# A nanobody against an archaeal thioredoxin family protein

The target is a thioredoxin family protein from Archaea.

Target sequence: MKDIKIKVVGPQNPCKRCKATKSVVEEAVHQHFTSAQQEHITITHVDVSAPETIEAYGLLDTPAVVINDTIVSEGEIPKTDYIKRKLLEFHE

Starting nanobody: QVQLVESGGGSAQPGGSLRLSCAVSGSVSSIYKMGWFRQAPGKQRELVARIRARDGDINYADSVKGRFTISRDNGWNTVYLQSNSLKPEDSAVYYCNVEERIREYGGLENYWGQGTQVTVSS

Folding the sequences together gives this model.
Amino acid sequence: MKDIKIKVVGPQNPCKRCKATKSVVEEAVHQHFTSAQQEHITITHVDVSAPETIEAYGLLDTPAVVINDTIVSEGEIPKTDYIKRKLLEFHE
Amino acid sequence: QVQLVESGGGSAQPGGSLRLSCAVSGSVSSIYKMGWFRQAPGKQRELVARIRARDGDINYADSVKGRFTISRDNGWNTVYLQSNSLKPEDSAVYYCNVEERIREYGGLENYWGQGTQVTVSS
Repeated sequence: MKDIKIKVVGPQNPCKRCKATKSVVEEAVHQHFTSAQQEHITITHVDVSAPETIEAYGLLDTPAVVINDTIVSEGEIPKTDYIKRKLLEFHE
Repeated sequence: QVQLVESGGGSAQPGGSLRLSCAVSGSVSSIYKMGWFRQAPGKQRELVARIRARDGDINYADSVKGRFTISRDNGWNTVYLQSNSLKPEDSAVYYCNVEERIREYGGLENYWGQGTQVTVSS
């Protein structure tokens, strides 16, 4: 299984919606993947205004989720089932 | 099935211009953003310009502000990048991207073109 890097993008001091989005991502990973698969998945919070974030993606509408450089959600809190489906696309 | 086809790439002299086009075929029901990314050999893909469909808001990379202009037709069937005052560091493969809002799931589907090469002589 390839390594999957999940970035939850929002302000450095995460708002309620950004915290909810990270919880959705965590739920999708924990409920739908084996312990072995989870060893290949990382979840980090990333500052939307950081220079490296802006260079790569521009100014994202928050909350945003980026999986291995693909913007899979922005401006809304995604559903857990959607995140699971996207993760399955990236691991195989 | 959605297909994106870029055109207008090629070679240019420093200070020259190229106009890139991206034709969108197929059915895209709810465009969130459209635009251009680029990738030079050995570098990560980076934003060039994007338009948000809802309000027309445009985001340019700092490296292209004032030199590049993104535009589109009224139906979002074609998106353009007018690339003026070209520099050797603009050399890259340029990719068209469309983000479709998937309302049922709160997410985005991404569509990418195959890319068009832009080469600016040094």

All structures and binding outcomes here are computed, not measured.

## The acidic patch and CDR3

The first trial makes Tyr32Arg/Gly107Arg in the binder. In CDR1, Tyr32 hydrogen-bonds to target Asp61 and rests against Glu74; in CDR3, Gly107 grazes target Val72, Ser73 and Tyr82. Swapped into the starting design, which is the initial reference, the pair severely impairs predicted binding. No reliable pose emerges. Lost aromatic packing or crowding at position 107 could be responsible.

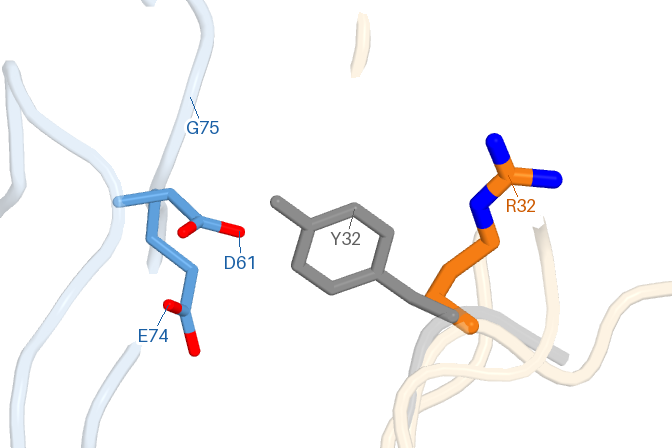
Tyr32Arg overlaid on the reference pose near target Asp61 and Glu74, with the old side chain gray, the new orange and target residues blue. In every panel, a dashed line is a polar contact in that particular model; the discussion ignores those that don't recur across predictions.

Glu104Arg/Leu108Gln alters CDR3. Glu104 only brushes target Lys79, while Leu108 lies against target Val72, Ser73 and Glu74 and bonds through its backbone to Val72 and Tyr82. With these substitutions, predicted binding comes out far weaker than for the reference. The binder cannot be placed confidently, perhaps because polar glutamine fills leucine's site poorly.

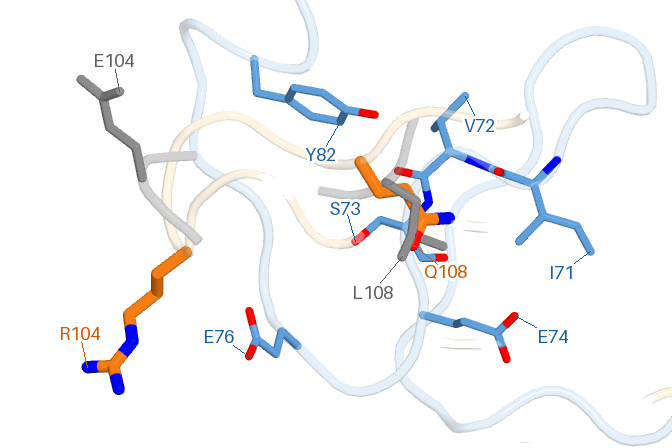
Glu104Arg/Leu108Gln overlaid on the reference pose near target Val72, Ser73 and Tyr82.

Tyr32Leu/Arg50Asn replaces the ring beside target Asp61 and Glu74, along with a CDR2 arginine that salt-bridges target Glu74 and bonds to the Tyr57 backbone. This binder is predicted to bind much more weakly than the reference. Its pose is unresolved, but removing two partners of target Glu74 is a plausible cause.

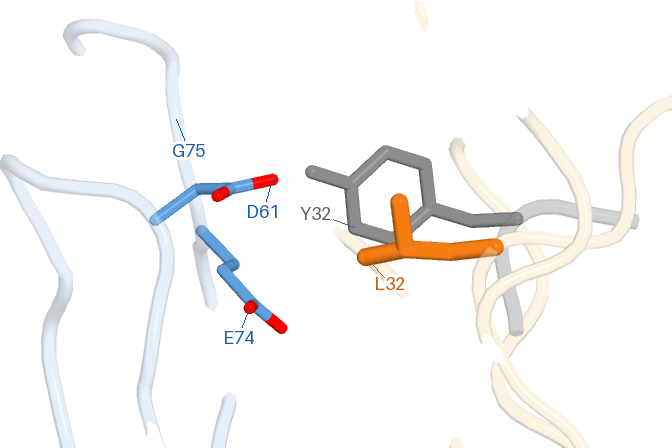
Tyr32Leu beside target Asp61 and Glu74.

Ser30Asn/Arg103Pro changes CDR1 and CDR3 residues that have no steady target contact. The complex is predicted to form more readily, and this variant becomes the reference. Neither new residue engages the target steadily, so contacts do not explain the gain. Proline may stiffen CDR3 in a useful shape.

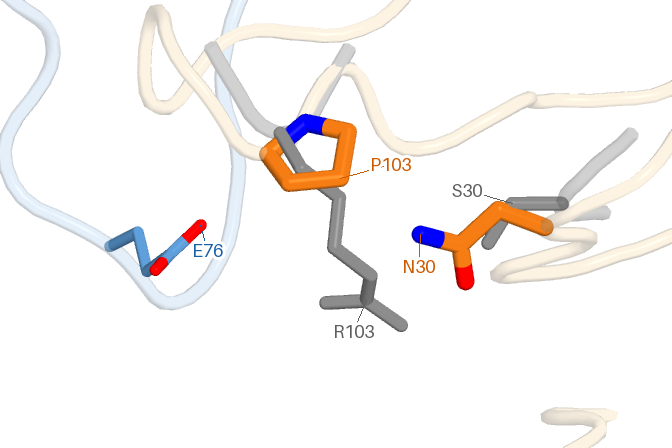
Ser30Asn/Arg103Pro, shown with target Glu76.

Arg52Tyr/Gly106Arg replaces a CDR2 arginine paired with target Asp61 and a CDR3 glycine whose backbone bonds to target Ser73. The pair is predicted to enhance affinity and is carried forward. Tyr52 makes only glancing contact, and binder Lys33 also loses its bridge to target Asp61. Arg106, however, lies along target Glu76, Ile77 and Lys79 and bonds to the Ile77 backbone, while binder Tyr105 gains a bond to target Arg85. These gains probably outweigh both the lost bridges and the like charge of target Lys79.

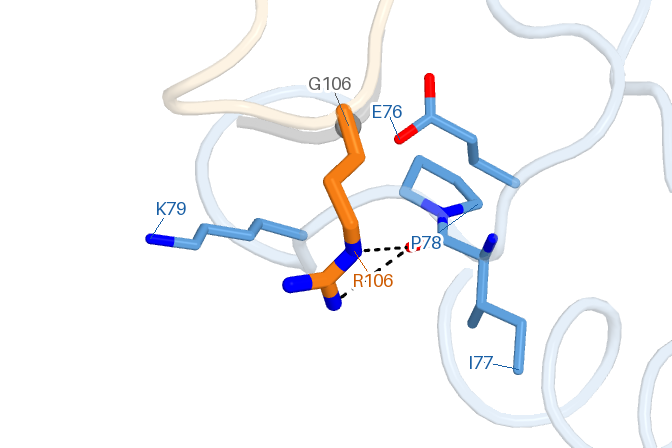
Gly106Arg beside target Glu76, Ile77 and Lys79.

## CDR3 along the target strand and adjoining loop

Leu108Trp/Asn110Trp enlarges two residues on the target's strand: Leu108 covers target Val72 and Ser73, and Asn110 touches target Thr70 and bonds to the Ile71 backbone. Introduced into the reference, the change sharply impairs modelled binding. No dependable pose remains, suggesting too little room for both indole rings.

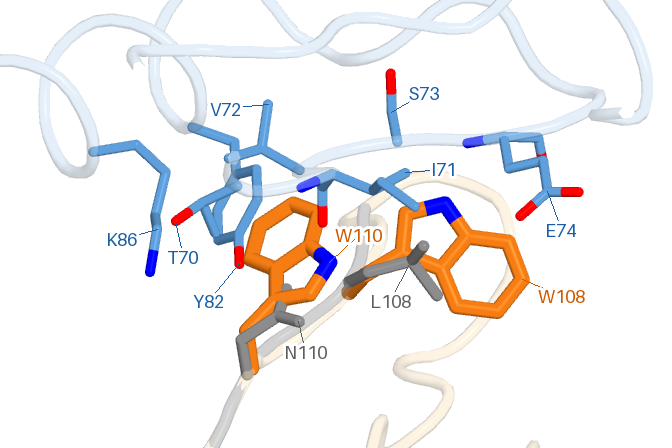
Leu108Trp/Asn110Trp overlaid on the reference pose along target Thr70 to Glu74.

Glu104Ala/Arg106Glu changes Glu104, whose backbone bonds to target Lys79, and reverses the charge lying along target Glu76, Ile77 and Lys79. Computed binding comes out far weaker than for the reference. The bond from position 104 disappears, as does the one to target Ile77. Glu106 sits against target Glu76, where repulsion is likely.

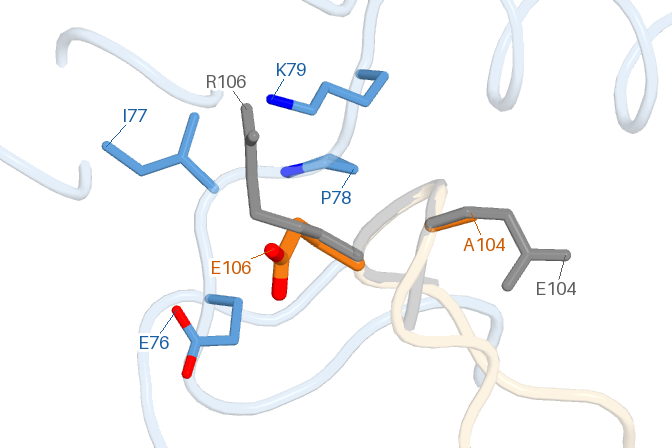
Glu104Ala/Arg106Glu beside target Glu76 and Lys79.

Ile102Leu/Arg106Pro alters a CDR3 residue that skims target Tyr82, plus the arginine bonded to target Ile77. This binder is expected to bind far more weakly than the reference. Leu102 stays peripheral and Pro106 touches target Lys79, but binder Glu104 and Tyr105 lose their backbone bonds to that lysine, and Tyr105 its bond to target Arg85. Proline may distort this stretch of CDR3.

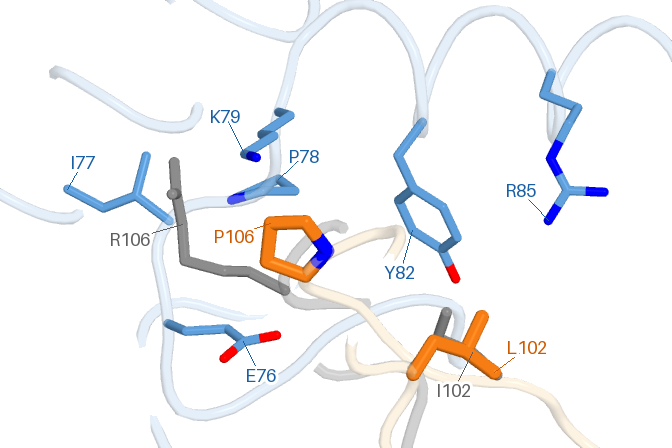
Ile102Leu/Arg106Pro near target Lys79, Tyr82 and Arg85.

Tyr105Leu/Arg106Lys replaces the same arginine and its neighbor, which rests on target Tyr82 and Arg85 and bonds to Arg85 and Lys79. The complex is predicted to form much less readily. Leu105 keeps its contacts with target Lys79 and Tyr82 but loses Arg85, while Lys106 packs only against target Glu76. Positive charge alone may be insufficient, though the missing ring could also matter.

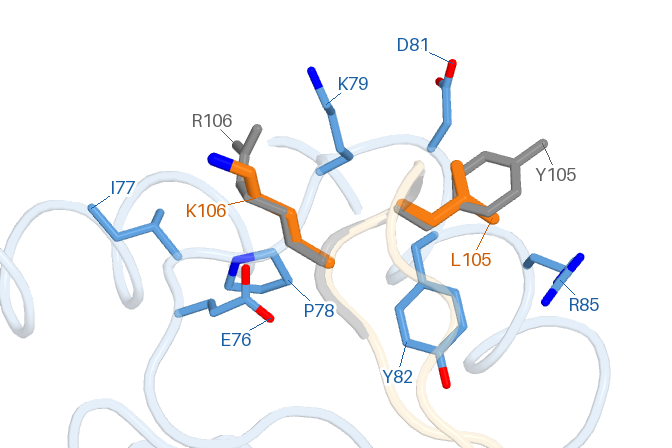
Tyr105Leu/Arg106Lys near target Glu76, Tyr82 and Arg85.

Arg101Asp/Glu109Arg reverses two CDR3 charges. Arg101 salt-bridges target Glu76 and bonds to the Glu74 backbone; Glu109 salt-bridges target Lys86 and bonds to Tyr82, near Glu89. The pair is predicted to reduce affinity greatly. No trustworthy pose results, plausibly because both salt bridges become repulsive pairings.

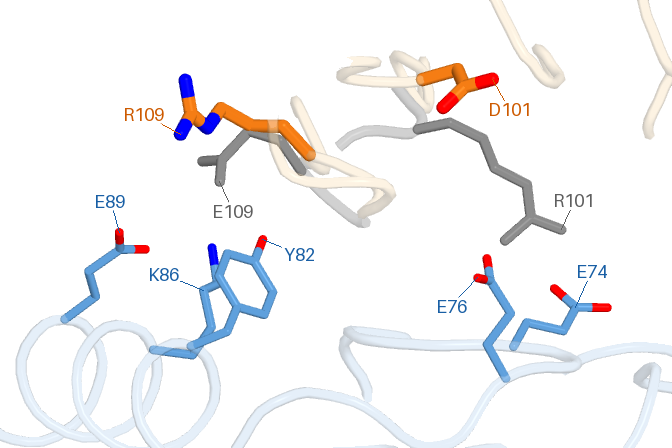
Arg101Asp/Glu109Arg overlaid on the reference pose near target Glu76 and Lys86.

## CDR1, CDR2 and the central strand

Tyr52Met/Leu108Tyr changes a light contact with target Leu59 and Glu74, and the leucine on target Val72 and Ser73. Placed in the reference, these substitutions badly impair predicted binding. The pose is uncertain; as with tryptophan, an aromatic ring at 108 may be too bulky.

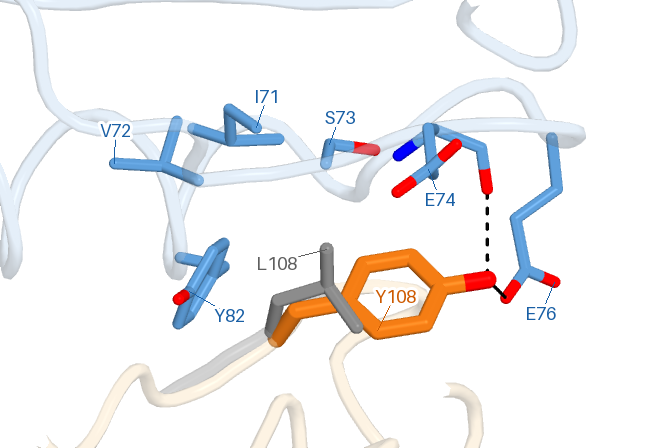
Leu108Tyr near target Val72, Ser73 and Tyr82.

Tyr32His/Tyr52Arg/Asn59Asp/Glu99Met spans all three CDRs. Tyr32 now bonds to and leans on target Glu74, Tyr52 grazes it, Glu99 puts a like charge nearby, and Asn59 has no steady contact. Predicted binding comes out stronger, making this the new reference. His32 keeps tyrosine's contacts, Arg52 regains the bridge to target Asp61, Asp59 bonds to the backbone of target Leu59, and Met99 meets target Ile71. Trading repulsion for hydrophobic contact and restoring a salt bridge probably help, but no substitution is isolated.

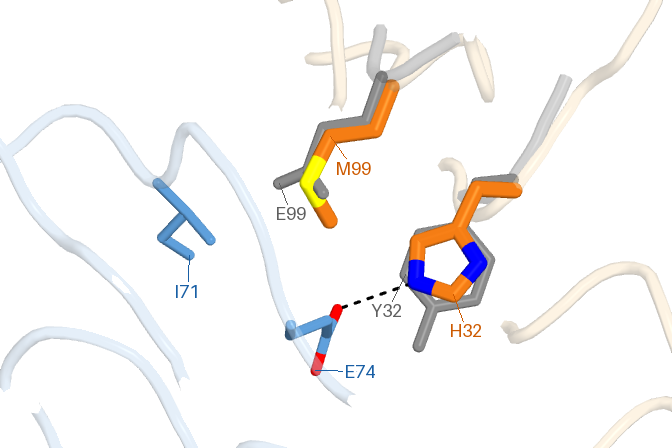
Tyr32His/Glu99Met beside target Ile71 and Glu74.

His32Tyr/Leu108Thr exchanges the histidine on target Glu74 and the leucine on target Val72 and Ser73. This binder is modelled as binding far more weakly than the reference. Tyr32 bonds to target Asp61. Thr108 keeps the backbone bonds and adds hydrogen bonds to the strand, but loses leucine's packing, and binder Asn110 leaves target Thr70. Since earlier references accommodate Tyr32, the lost nonpolar contact is the likelier cause.

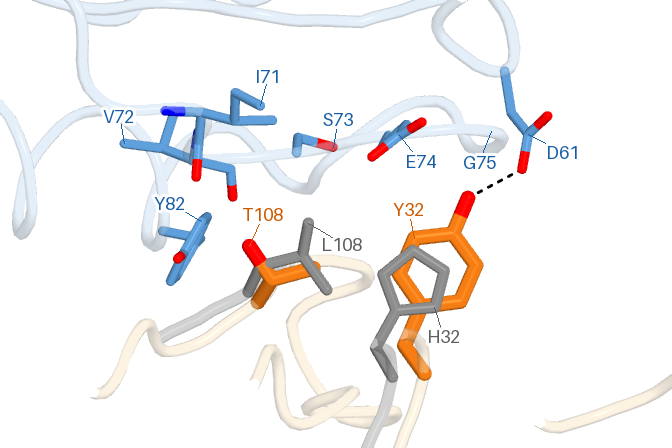
His32Tyr/Leu108Thr near target Asp61, Val72 and Glu74.

## CDR2 and the CDR3 tip

Asp59Asn/Arg106Gly reverts residues bonded to the backbones of target Leu59 and Ile77, respectively. The complex is expected to form far less readily. Asn59 keeps its bond, whereas Gly106 trades the loop contacts for a backbone bond to target Ser73. That points toward the missing arginine, although the charge at 59 may contribute.

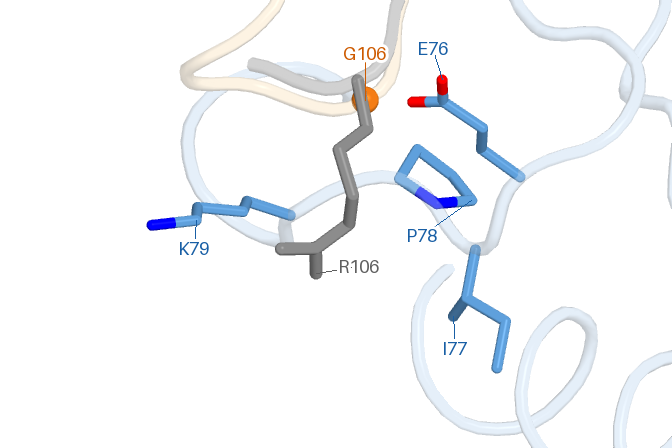
Arg106Gly beside target Glu76, Ile77 and Lys79.

Arg50Tyr/Met99Gln/Tyr105Leu/Arg106Leu replaces partners of target Tyr57, Ile71, Tyr82 and Ile77, respectively. Compared with the reference, the set is predicted to reduce affinity steeply. Without a credible pose the cause is unclear, though several anchors probably weaken together.

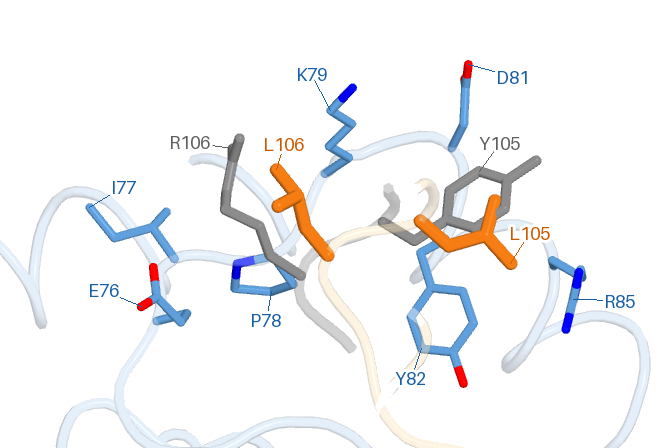
Tyr105Leu/Arg106Leu overlaid on the reference pose near target Ile77, Lys79 and Tyr82.

Glu104Asp/Arg106Gly shortens the residue whose backbone bonds to target Lys79 and removes the side chain along target Glu76, Ile77 and Lys79. Swapped into the reference, it impairs predicted binding, though less severely than Asp59Asn/Arg106Gly. Asp104 merely brushes target Lys79, and Gly106 again bonds to target Ser73. A looser hold on the target loop is the likely cost.

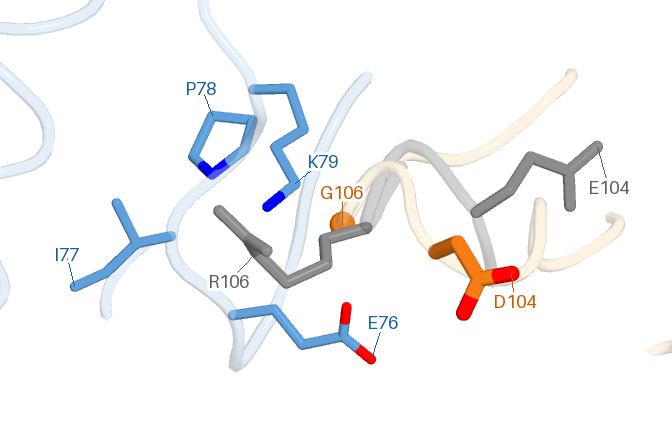
Glu104Asp/Arg106Gly beside target Glu76 to Lys79.

## The whole interface

The best design carries Ser30Asn/Tyr32His/Asn59Asp/Glu99Met/Arg103Pro/Gly106Arg, with position 52 back to its original arginine. It is predicted to bind far more strongly than the starting nanobody, and its interface is modelled with confidence.

Final sequence: QVQLVESGGGSAQPGGSLRLSCAVSGSVSNIHKMGWFRQAPGKQRELVARIRARDGDIDYADSVKGRFTISRDNGWNTVYLQSNSLKPEDSAVYYCNVMERIPEYRGLENYWGQGTQVTVSS

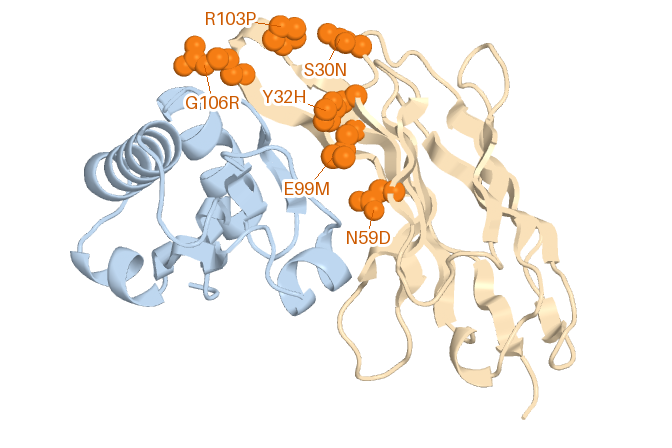
The final complex, with the target pale blue, the binder pale orange and side chains that differ from the start as orange spheres.

The predictions favor a CDR3 that follows the target's strand and adjoining loop. That means a medium aliphatic Leu108 on target Val72 and Ser73, hydrophobic Met99 and polar Asn110 at target Ile71, and a long, hydrogen-bonding Arg106 reaching target Ile77. Binder Glu104 and Tyr105 hold target Lys79 through their backbones, with the ring against target Tyr82, while acidic Glu109 faces target Arg85 and Lys86.

At the acidic patch, they favor donors and positive charges: His32 and Lys33 for target Glu74, and Arg52 for target Asp61. Binder Arg50, Asp59 and framework Leu47 add bonds to the target backbone.

They disfavor variants with aromatic or polar residues at 108, replacements for Arg106, or reversed charges at 101 and 109. Because every trial combines substitutions, these preferences for individual positions remain inferences.